# Mutations in a minibinder against a class B sortase

The target is a class B sortase from Catenibacterium.

Target sequence: INEDIIGWIYIPNTNIDYALLKGKTNDTYIHTNYEKKYSFGGSIFLDEDNNASLTDSNTIIYGHNMKNGAMFANIKKFADHDYFINHPKVYIYLPDGSINVYSVYSTKIIDARSDYYLKDIDYASYVANAKSSAKQSRDVDTQNGAPLLLLSTCYAPDTTTRSVLFARLEKNVK

Starting binder sequence: MREELLEALRELVDSGINLEDVKIKEIKVDDQIVYSAEFTSDGKRFVLYAFRNELTGRIVIALFQR

Predicted structure:
Amino acid sequence: INEDIIGWIYIPNTNIDYALLKGKTNDTYIHTNYEKKYSFGGSIFLDEDNNASLTDSNTIIYGHNMKNGAMFANIKKFADHDYFINHPKVYIYLPDGSINVYSVYSTKIIDARSDYYLKDIDYASYVANAKSSAKQSRDVDTQNGAPLLLLSTCYAPDTTTRSVLFARLEKNVK
Amino acid sequence: MREELLEALRELVDSGINLEDVKIKEIKVDDQIVYSAEFTSDGKRFVLYAFRNELTGRIVIALFQR
């Protein structure tokens, strides 16, 4: 068993259905699969500075934009209105026996160097900025400051732009 | 899905893994039911999930160490 597996991420009715890994750095799983062997597509992995418990104010998860549609290649499809409204939830199955349910609230293209990748954030301004000029967005309940989730395509040498999906924790089910 | 979870547990036993203190539960998540099993093996605690990928029809069996 790979001890770096910290959960399983699933978006219903999409190809996103993968083990979620955390290595020591963001380079550990960029081209390494869950068996710790070379893979061009790598793994879906948690940001090096996030807690594996997913309790940070903003949790960042990365995956490659694969030409064959694997990994996070289909994040860009959320820019389509029908796709956005038909895929409203992200599920993360956790080792403690619980499931985190996140509600998707925005999708757009952002710069990899942007403040959207900060882990300690001002909740209200982050959410407002995430919805600003979004390709698709919906209203979210802004009470209580629930943990936020960013699903992002990986860094590529020729571009700093990333397709992203913004979500917030709706509930933890046991 | 409960049967698929039980088969996954049986496959672990058949491969030589000792299962102790097995607890199976049904988790109702939105409009889905997910089955999980928690168990101890060699002093370590594990969680096993079974659910269906609605797009592909595939059964996902995910095993974690707690």

All structures and effects on binding described here are computed estimates, and none has been measured.

Design 1. F51→R mutates a residue in the binder's third strand that packs against target W8, Y10 and Y93. Predicted affinity improves over the starting binder, and this design becomes the current lead. R51 gives up W8 but still rests on Y10 and Y93, hydrogen-bonds to Y93 and forms a salt bridge with target D17. Arginine probably suits this site because its long stem can lie against aromatic rings while its charged tip reaches the acid.

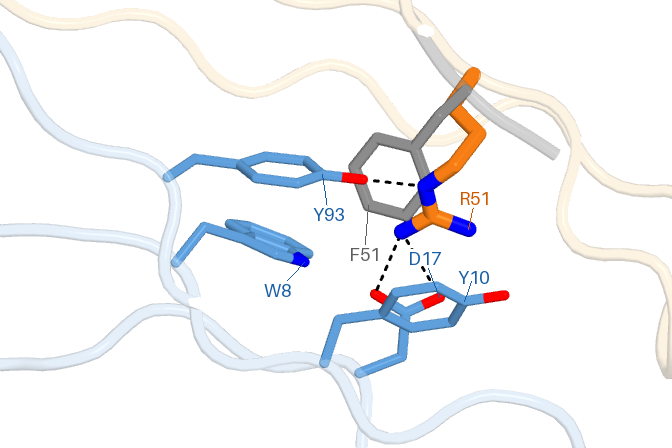
F51→R near target W8, Y10, D17 and Y93, with the old side chain in gray, the new one in orange and target residues in blue. Each close-up shows one of several predicted models, with close polar atoms joined by dashes; the text goes by what most predictions agree on, which may be fewer bonds.

Design 2. V34→L/A62→G changes a second-strand valine that contacts target Y93 and I99, and a fourth-strand alanine lying on target W8. The modelled complex appears less stable than the current lead. L34 keeps the valine's partners, whereas G62 hardly reaches W8. Uncovering the tryptophan and placing a flexible glycine in a strand may both contribute, although a cost from leucine is not excluded.

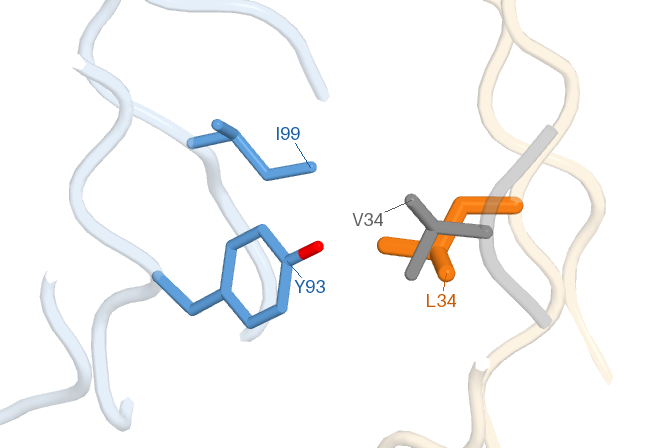
V34→L beside target Y93 and I99.

Design 3. Y49→R/R51→V alters the third strand, where Y49 packs on target Y93, L94, G97 and I99 and hydrogen-bonds to the backbone of L94, G97 and S98, and R51 pairs with target D17. The variant is predicted to bind far worse. It has no reliable modelled position on the target, so its contacts cannot be read. Losing the ring and the salt bridge together is a plausible cause.

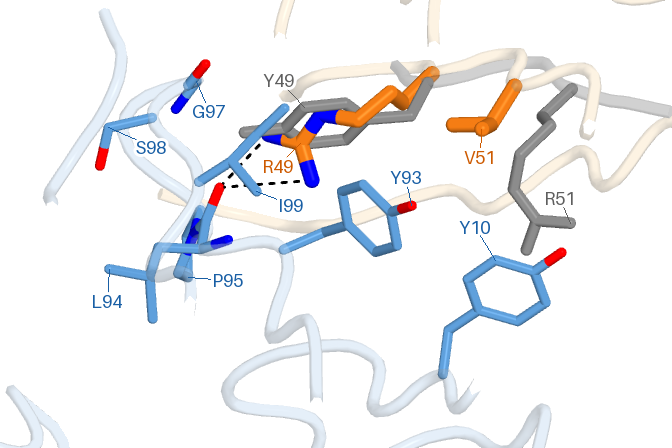
Y49→R/R51→V with target Y10, Y93, L94, G97 and I99.

Design 4. I61→R/A62→V changes neighbors in the fourth strand: I61 only grazes target W8, while A62 packs against it. The pair is predicted to preserve affinity, and the current lead is retained. R61 makes no persistent contact with the target, and V62 takes over the packing on W8. Position 61 seems to contribute little, and valine appears to offer nothing beyond alanine.

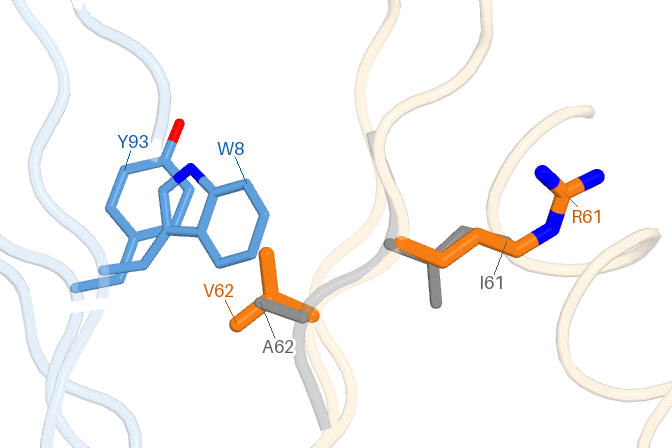
I61→R/A62→V near target W8 and Y93.

Design 5. I27→F replaces a first-strand residue touching target I99, V173 and K174. In predicted binding, the advantage goes to the current lead. F27 keeps I99 and V173 but loses K174, and binder Y49 slips off target L94. The rigid ring may fit less well beside the target's C-terminal end.

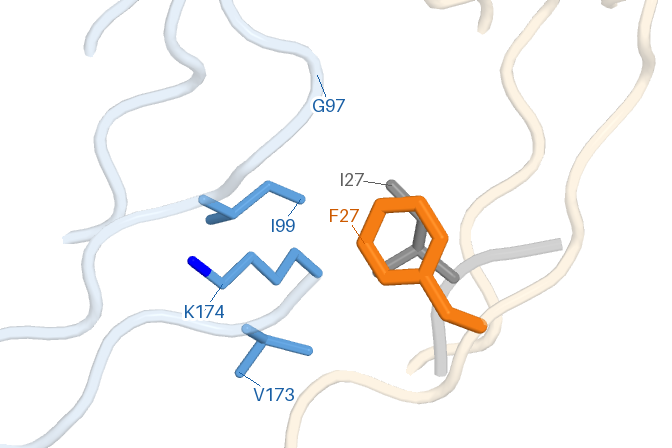
I27→F near target I99, V173 and K174.

Design 6. Q32→I/R66→E mutates a second-strand glutamine hydrogen-bonded to target Y91, and the terminal arginine, which touches target D96 and hydrogen-bonds to its backbone. The variant is expected to bind much worse. I32 packs on target Y10 and Y91, and E66 stays against D96, but neither keeps its hydrogen bond. Binder K25 also loses one to the backbone of target G97. These losses may add up, but they do not clearly explain so large a drop.

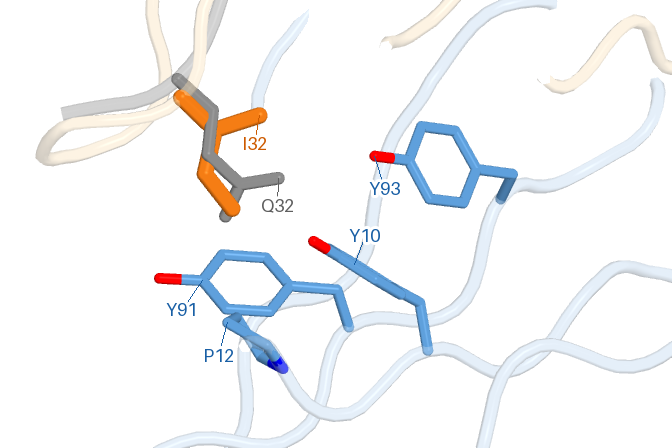
Q32→I near target Y10, Y91 and Y93.

Design 7. K25→D/V60→P replaces the first-strand lysine bonded to the backbone of target G97, and a fourth-strand valine resting on target W8. Predicted affinity declines sharply. D25 has no lasting target contact, P60 leaves W8 and only brushes target D17, and binder Y49 loses target L94 and I99. Proline lacks the backbone NH used in strand pairing and may distort the sheet, though its effect is not separated from that of D25.

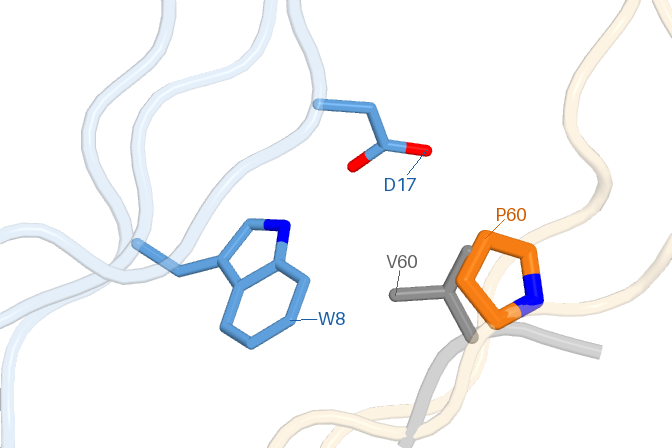
V60→P near target W8 and D17.

Design 8. V47→S/R51→N changes third-strand residues: V47 packs on target G97, and R51 engages target Y10, Y93 and D17. The computed complex appears far less stable than the current lead. The prediction settles on no dependable binding position. Serine probably offers too little nonpolar surface, and the short, neutral asparagine cannot form a salt bridge; either could contribute.

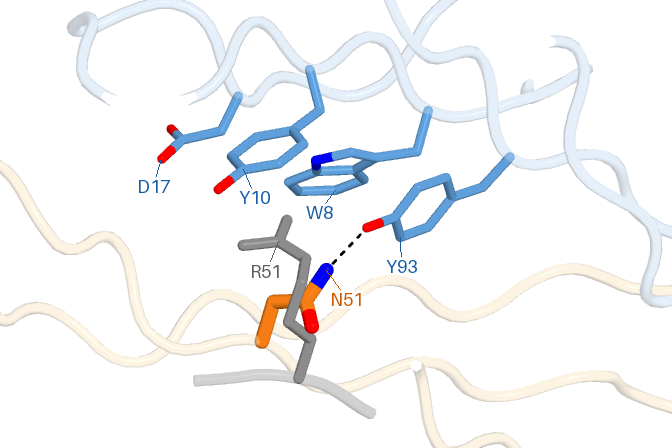
R51→N near target W8, Y10, D17 and Y93.

Design 9. Q32→I/R51→M replaces the residues that hydrogen-bond to target Y91 and Y93, respectively, with R51 also pairing with target D17. The variant is predicted to bind much worse. I32 packs on Y91, and M51 on Y93 and target W8, but their polar contacts are gone. Methionine has length without charge, which suggests that packing at position 51 does not replace the salt bridge, although I32 may share the cost.

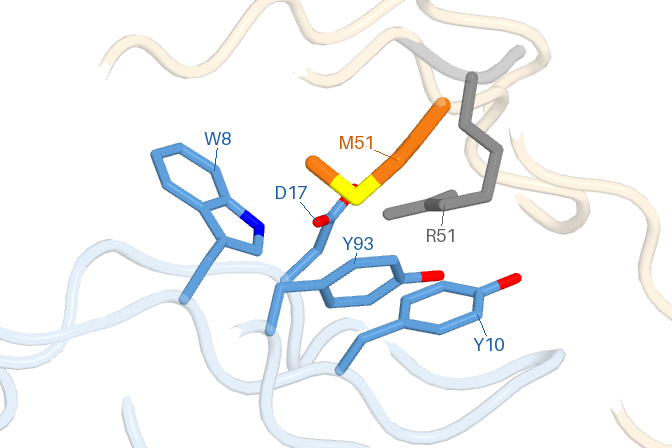
R51→M near target W8, Y10, D17 and Y93.

Design 10. Y49→F/A62→F removes the hydroxyl from the tyrosine bonded to the backbone of target L94, G97 and S98, and enlarges the alanine on target W8. The pair is predicted to enhance affinity and is carried forward. F49 packs on target Y93 and G97 without hydrogen bonds, while F62 spans W8 and Y93. Binder Q32 shifts its hydrogen bond from target Y91 to Y93. Added aromatic packing is a likely benefit, and the tyrosine hydroxyl appears dispensable in this combination.

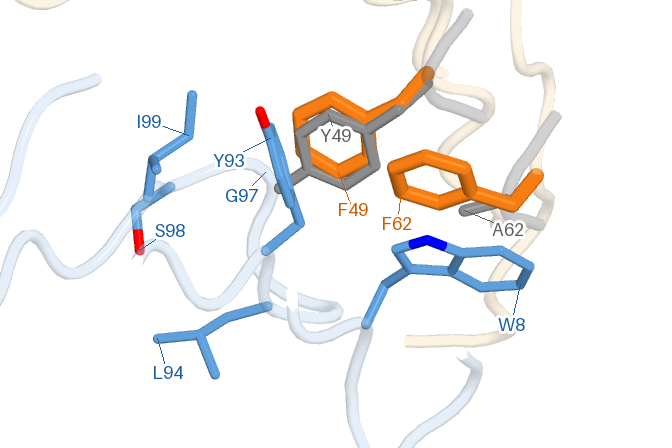
Y49→F/A62→F with target W8, Y93, L94, G97 and S98.

Design 11. L55→S/V60→E mutates a loop leucine against target N13 and T14, and the valine on target W8. The predicted comparison favors the current lead. S55 makes only glancing contact with the leucine's partners, and E60 sits close to the like-charged target D17. Reduced packing and charge repulsion could each weaken the interface.

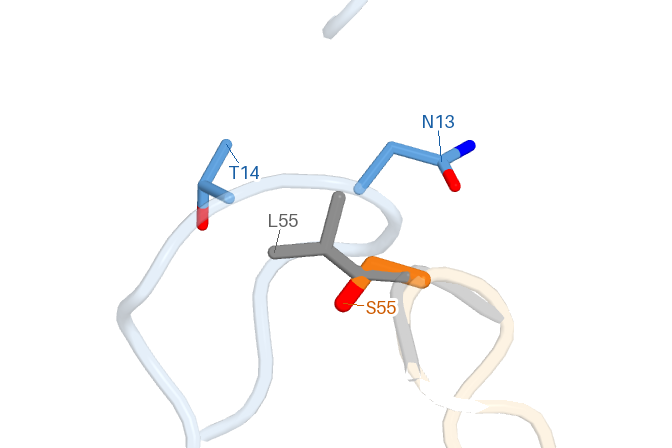
L55→S beside target N13 and T14.

Design 12. F62→M replaces the ring lying against target W8 and Y93. The variant probably binds worse, according to the prediction. M62 reaches the same residues, but binder R51 no longer packs on Y93, and binder Q32 loses its contacts with Y93 and target Y91. This isolated mutation suggests that a flat, rigid ring supports the aromatic patch better than a flexible chain.

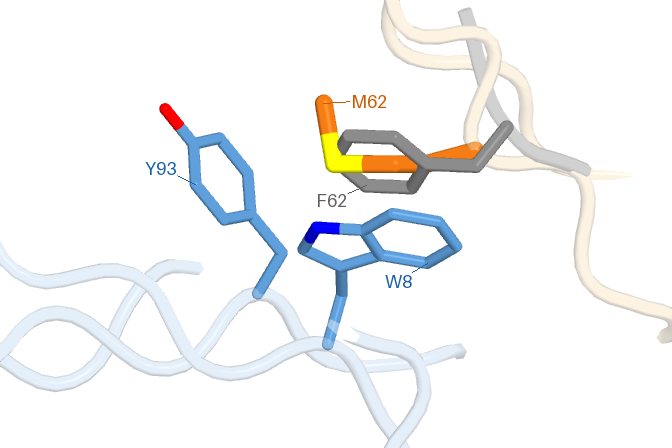
F62→M against target W8 and Y93.

Design 13. Q32→I/E54→A changes the glutamine, now packed on target Y10 and Y91 and bonded to Y93, and a loop glutamate that hydrogen-bonds to target N13 and, through its backbone, to Y10. Predicted affinity improves, and this becomes the current lead. I32 touches only Y91, and A54 keeps only the backbone bond. The contacts do not explain the gain. Since Q32→I also appears in designs 6 and 9, its effect may depend on the accompanying mutations.

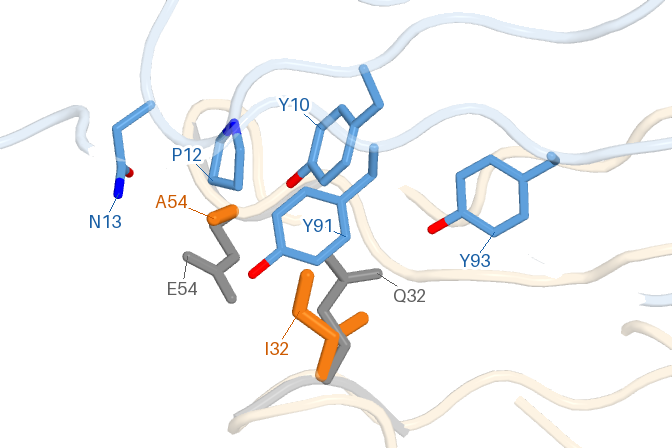
Q32→I/E54→A near target Y10, N13, Y91 and Y93.

Design 14. I27→R/F64→L mutates the isoleucine, now touching only target K174, and a fourth-strand ring against target I5, G7, W8, Y93, L94 and P95. The modelled complex appears more stable than the current lead, and both mutations are kept. R27 retains K174 and hydrogen-bonds to the backbone of target G97. L64 gives up I5 and W8, while binder V47 gains P95. The new bond or a closer fit around P95 may account for the gain.

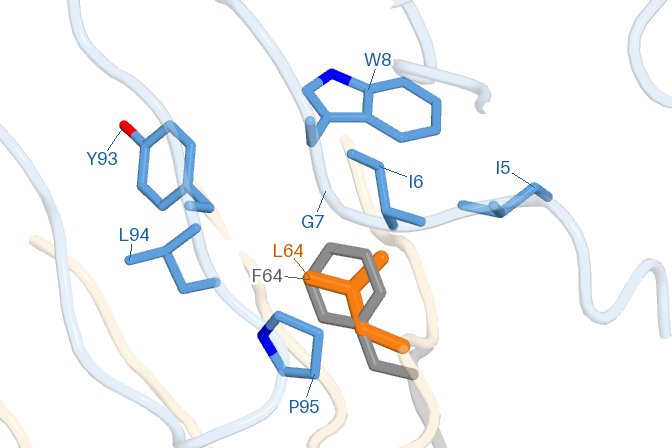
F64→L with target I5, G7, W8, Y93, L94 and P95.

Design 15. I32→K/V47→Y replaces the isoleucine on target Y91 and the valine on target P95 and G97. The variant is predicted to bind worse. K32 finds no stable partner. Y47 keeps the valine's contacts, adds target D96 and hydrogen-bonds to its backbone, but binder F49 loses target I99. The packing lost on Y91 and I99 may outweigh what tyrosine adds.

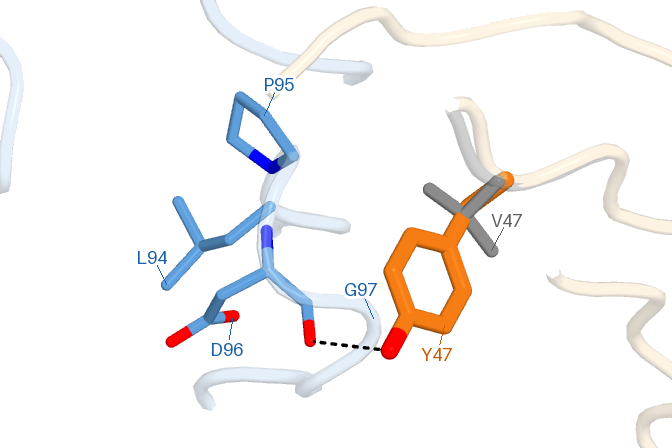
V47→Y near target P95, D96 and G97.

Design 16. D30→Y/N53→M changes a loop aspartate that forms salt bridges with target K89 and K171 and hydrogen-bonds to Y91, and a third-strand asparagine bonded to target D17. The pair is predicted to reduce affinity greatly. Y30 packs on K89, K171 and target V101 and E170, hydrogen-bonding to the last, while M53 trades D17 for packing on target Y10. The added packing apparently cannot make up for the lost salt bridges and hydrogen bonds.

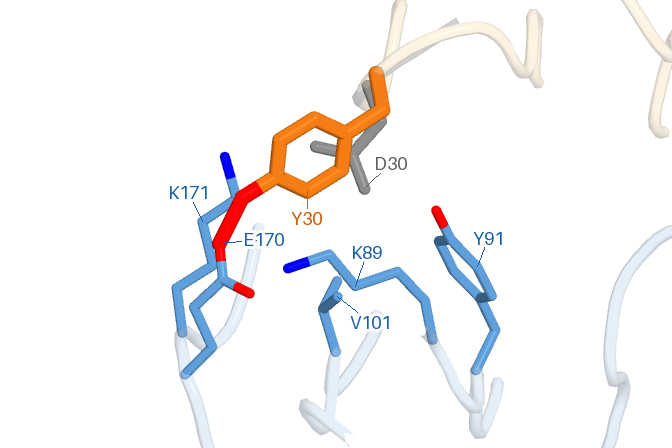
D30→Y among target K89, Y91, V101, E170 and K171.

Design 17. D30→I/F62→Q replaces the same lysine-paired aspartate and the ring on target W8 and Y93. In predicted binding, the current lead has a large advantage. I30 rests on target V101 and K171 without salt bridges, and Q62 reaches only W8. Together with design 16, this suggests a need for negative charge at position 30, although design 12 indicates that losing F62 also costs something.

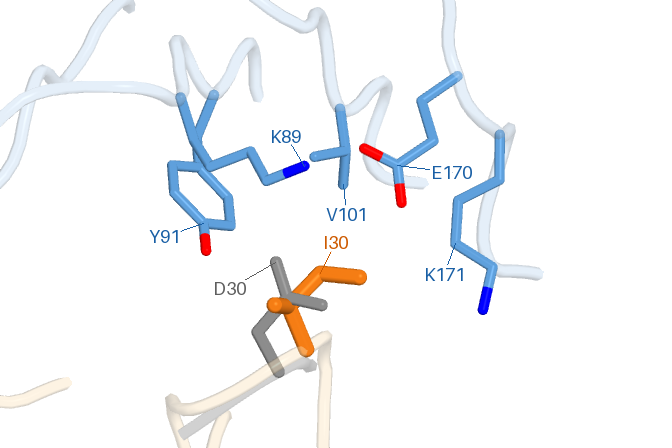
D30→I near target K89, Y91, V101 and K171.

Design 18. F49→I/Q65→P mutates the ring on target Y93, G97 and I99, and a fourth-strand glutamine that just grazes target I1, E3 and P95. The variant is expected to bind worse. I49 keeps only Y93, while P65 packs on target I1 and I5. Isoleucine probably covers too little of the surface, and proline may also disturb the strand's end.

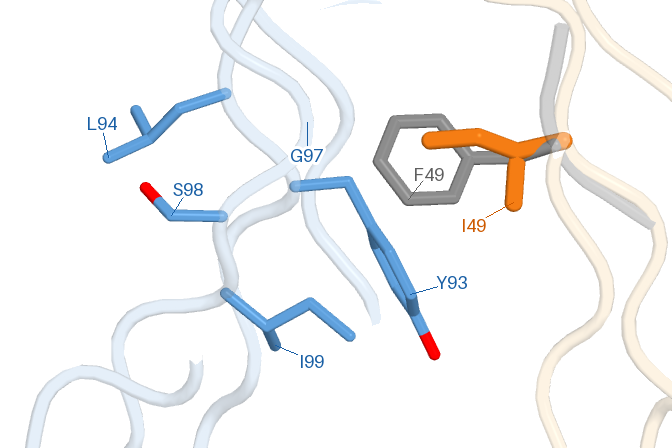
F49→I near target Y93, G97 and I99.

Design 19. R66→E alone replaces the terminal arginine that touches target D96 and hydrogen-bonds to its backbone. Predicted affinity holds steady, and the current lead stays. E66 loses the bond but packs on D96 and target P95. The chain end seems tolerant of charge reversal here, so this mutation by itself is an unlikely explanation for design 6.

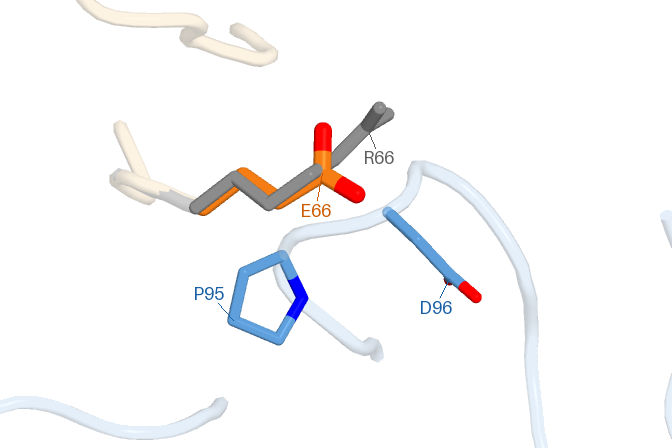
R66→E beside target P95 and D96.

Design 14 is the best overall. It carries I27→R/Q32→I/Y49→F/F51→R/E54→A/A62→F/F64→L, has a confidently modelled interface and is predicted to bind far better than the starting binder.

Final binder sequence: MREELLEALRELVDSGINLEDVKIKERKVDDIIVYSAEFTSDGKRFVLFARRNALTGRIVIFLLQR

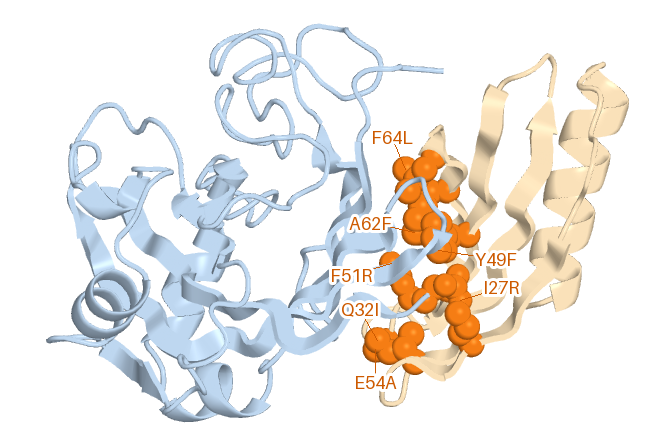
The final complex, with the target in pale blue, the binder in pale orange and side chains that differ from the start as orange spheres.

The predictions favor a binder sheet that covers the target's aromatic patch and meets the charges beside it. Phenylalanine suits binder position 62, on target W8 and Y93, and a ring suits position 49, on Y93, G97 and I99. Arginine at binder position 51 pairs with target D17, and aspartate at 30 with target K89 and K171. The evidence is most direct for R51 and F62, each compared through a single mutation.

Around this core, the favored binder has aliphatic residues at 32 on target Y91, 34 on Y93 and I99, 47 and 64 near P95, 55 on N13 and 60 on W8. Binder R27 and N53 supply hydrogen bonds to target G97 and D17, respectively. These preferences are less certain because the mutations came in pairs. Binder positions 61 and 66 appear tolerant.

The predictions disfavor removing the charge at binder position 30 or 51, losing the ring at 49 or 62, and placing phenylalanine at 27. With less certainty, they also argue against an acid at 60, next to target D17, and against glycine or proline in the binder's fourth strand.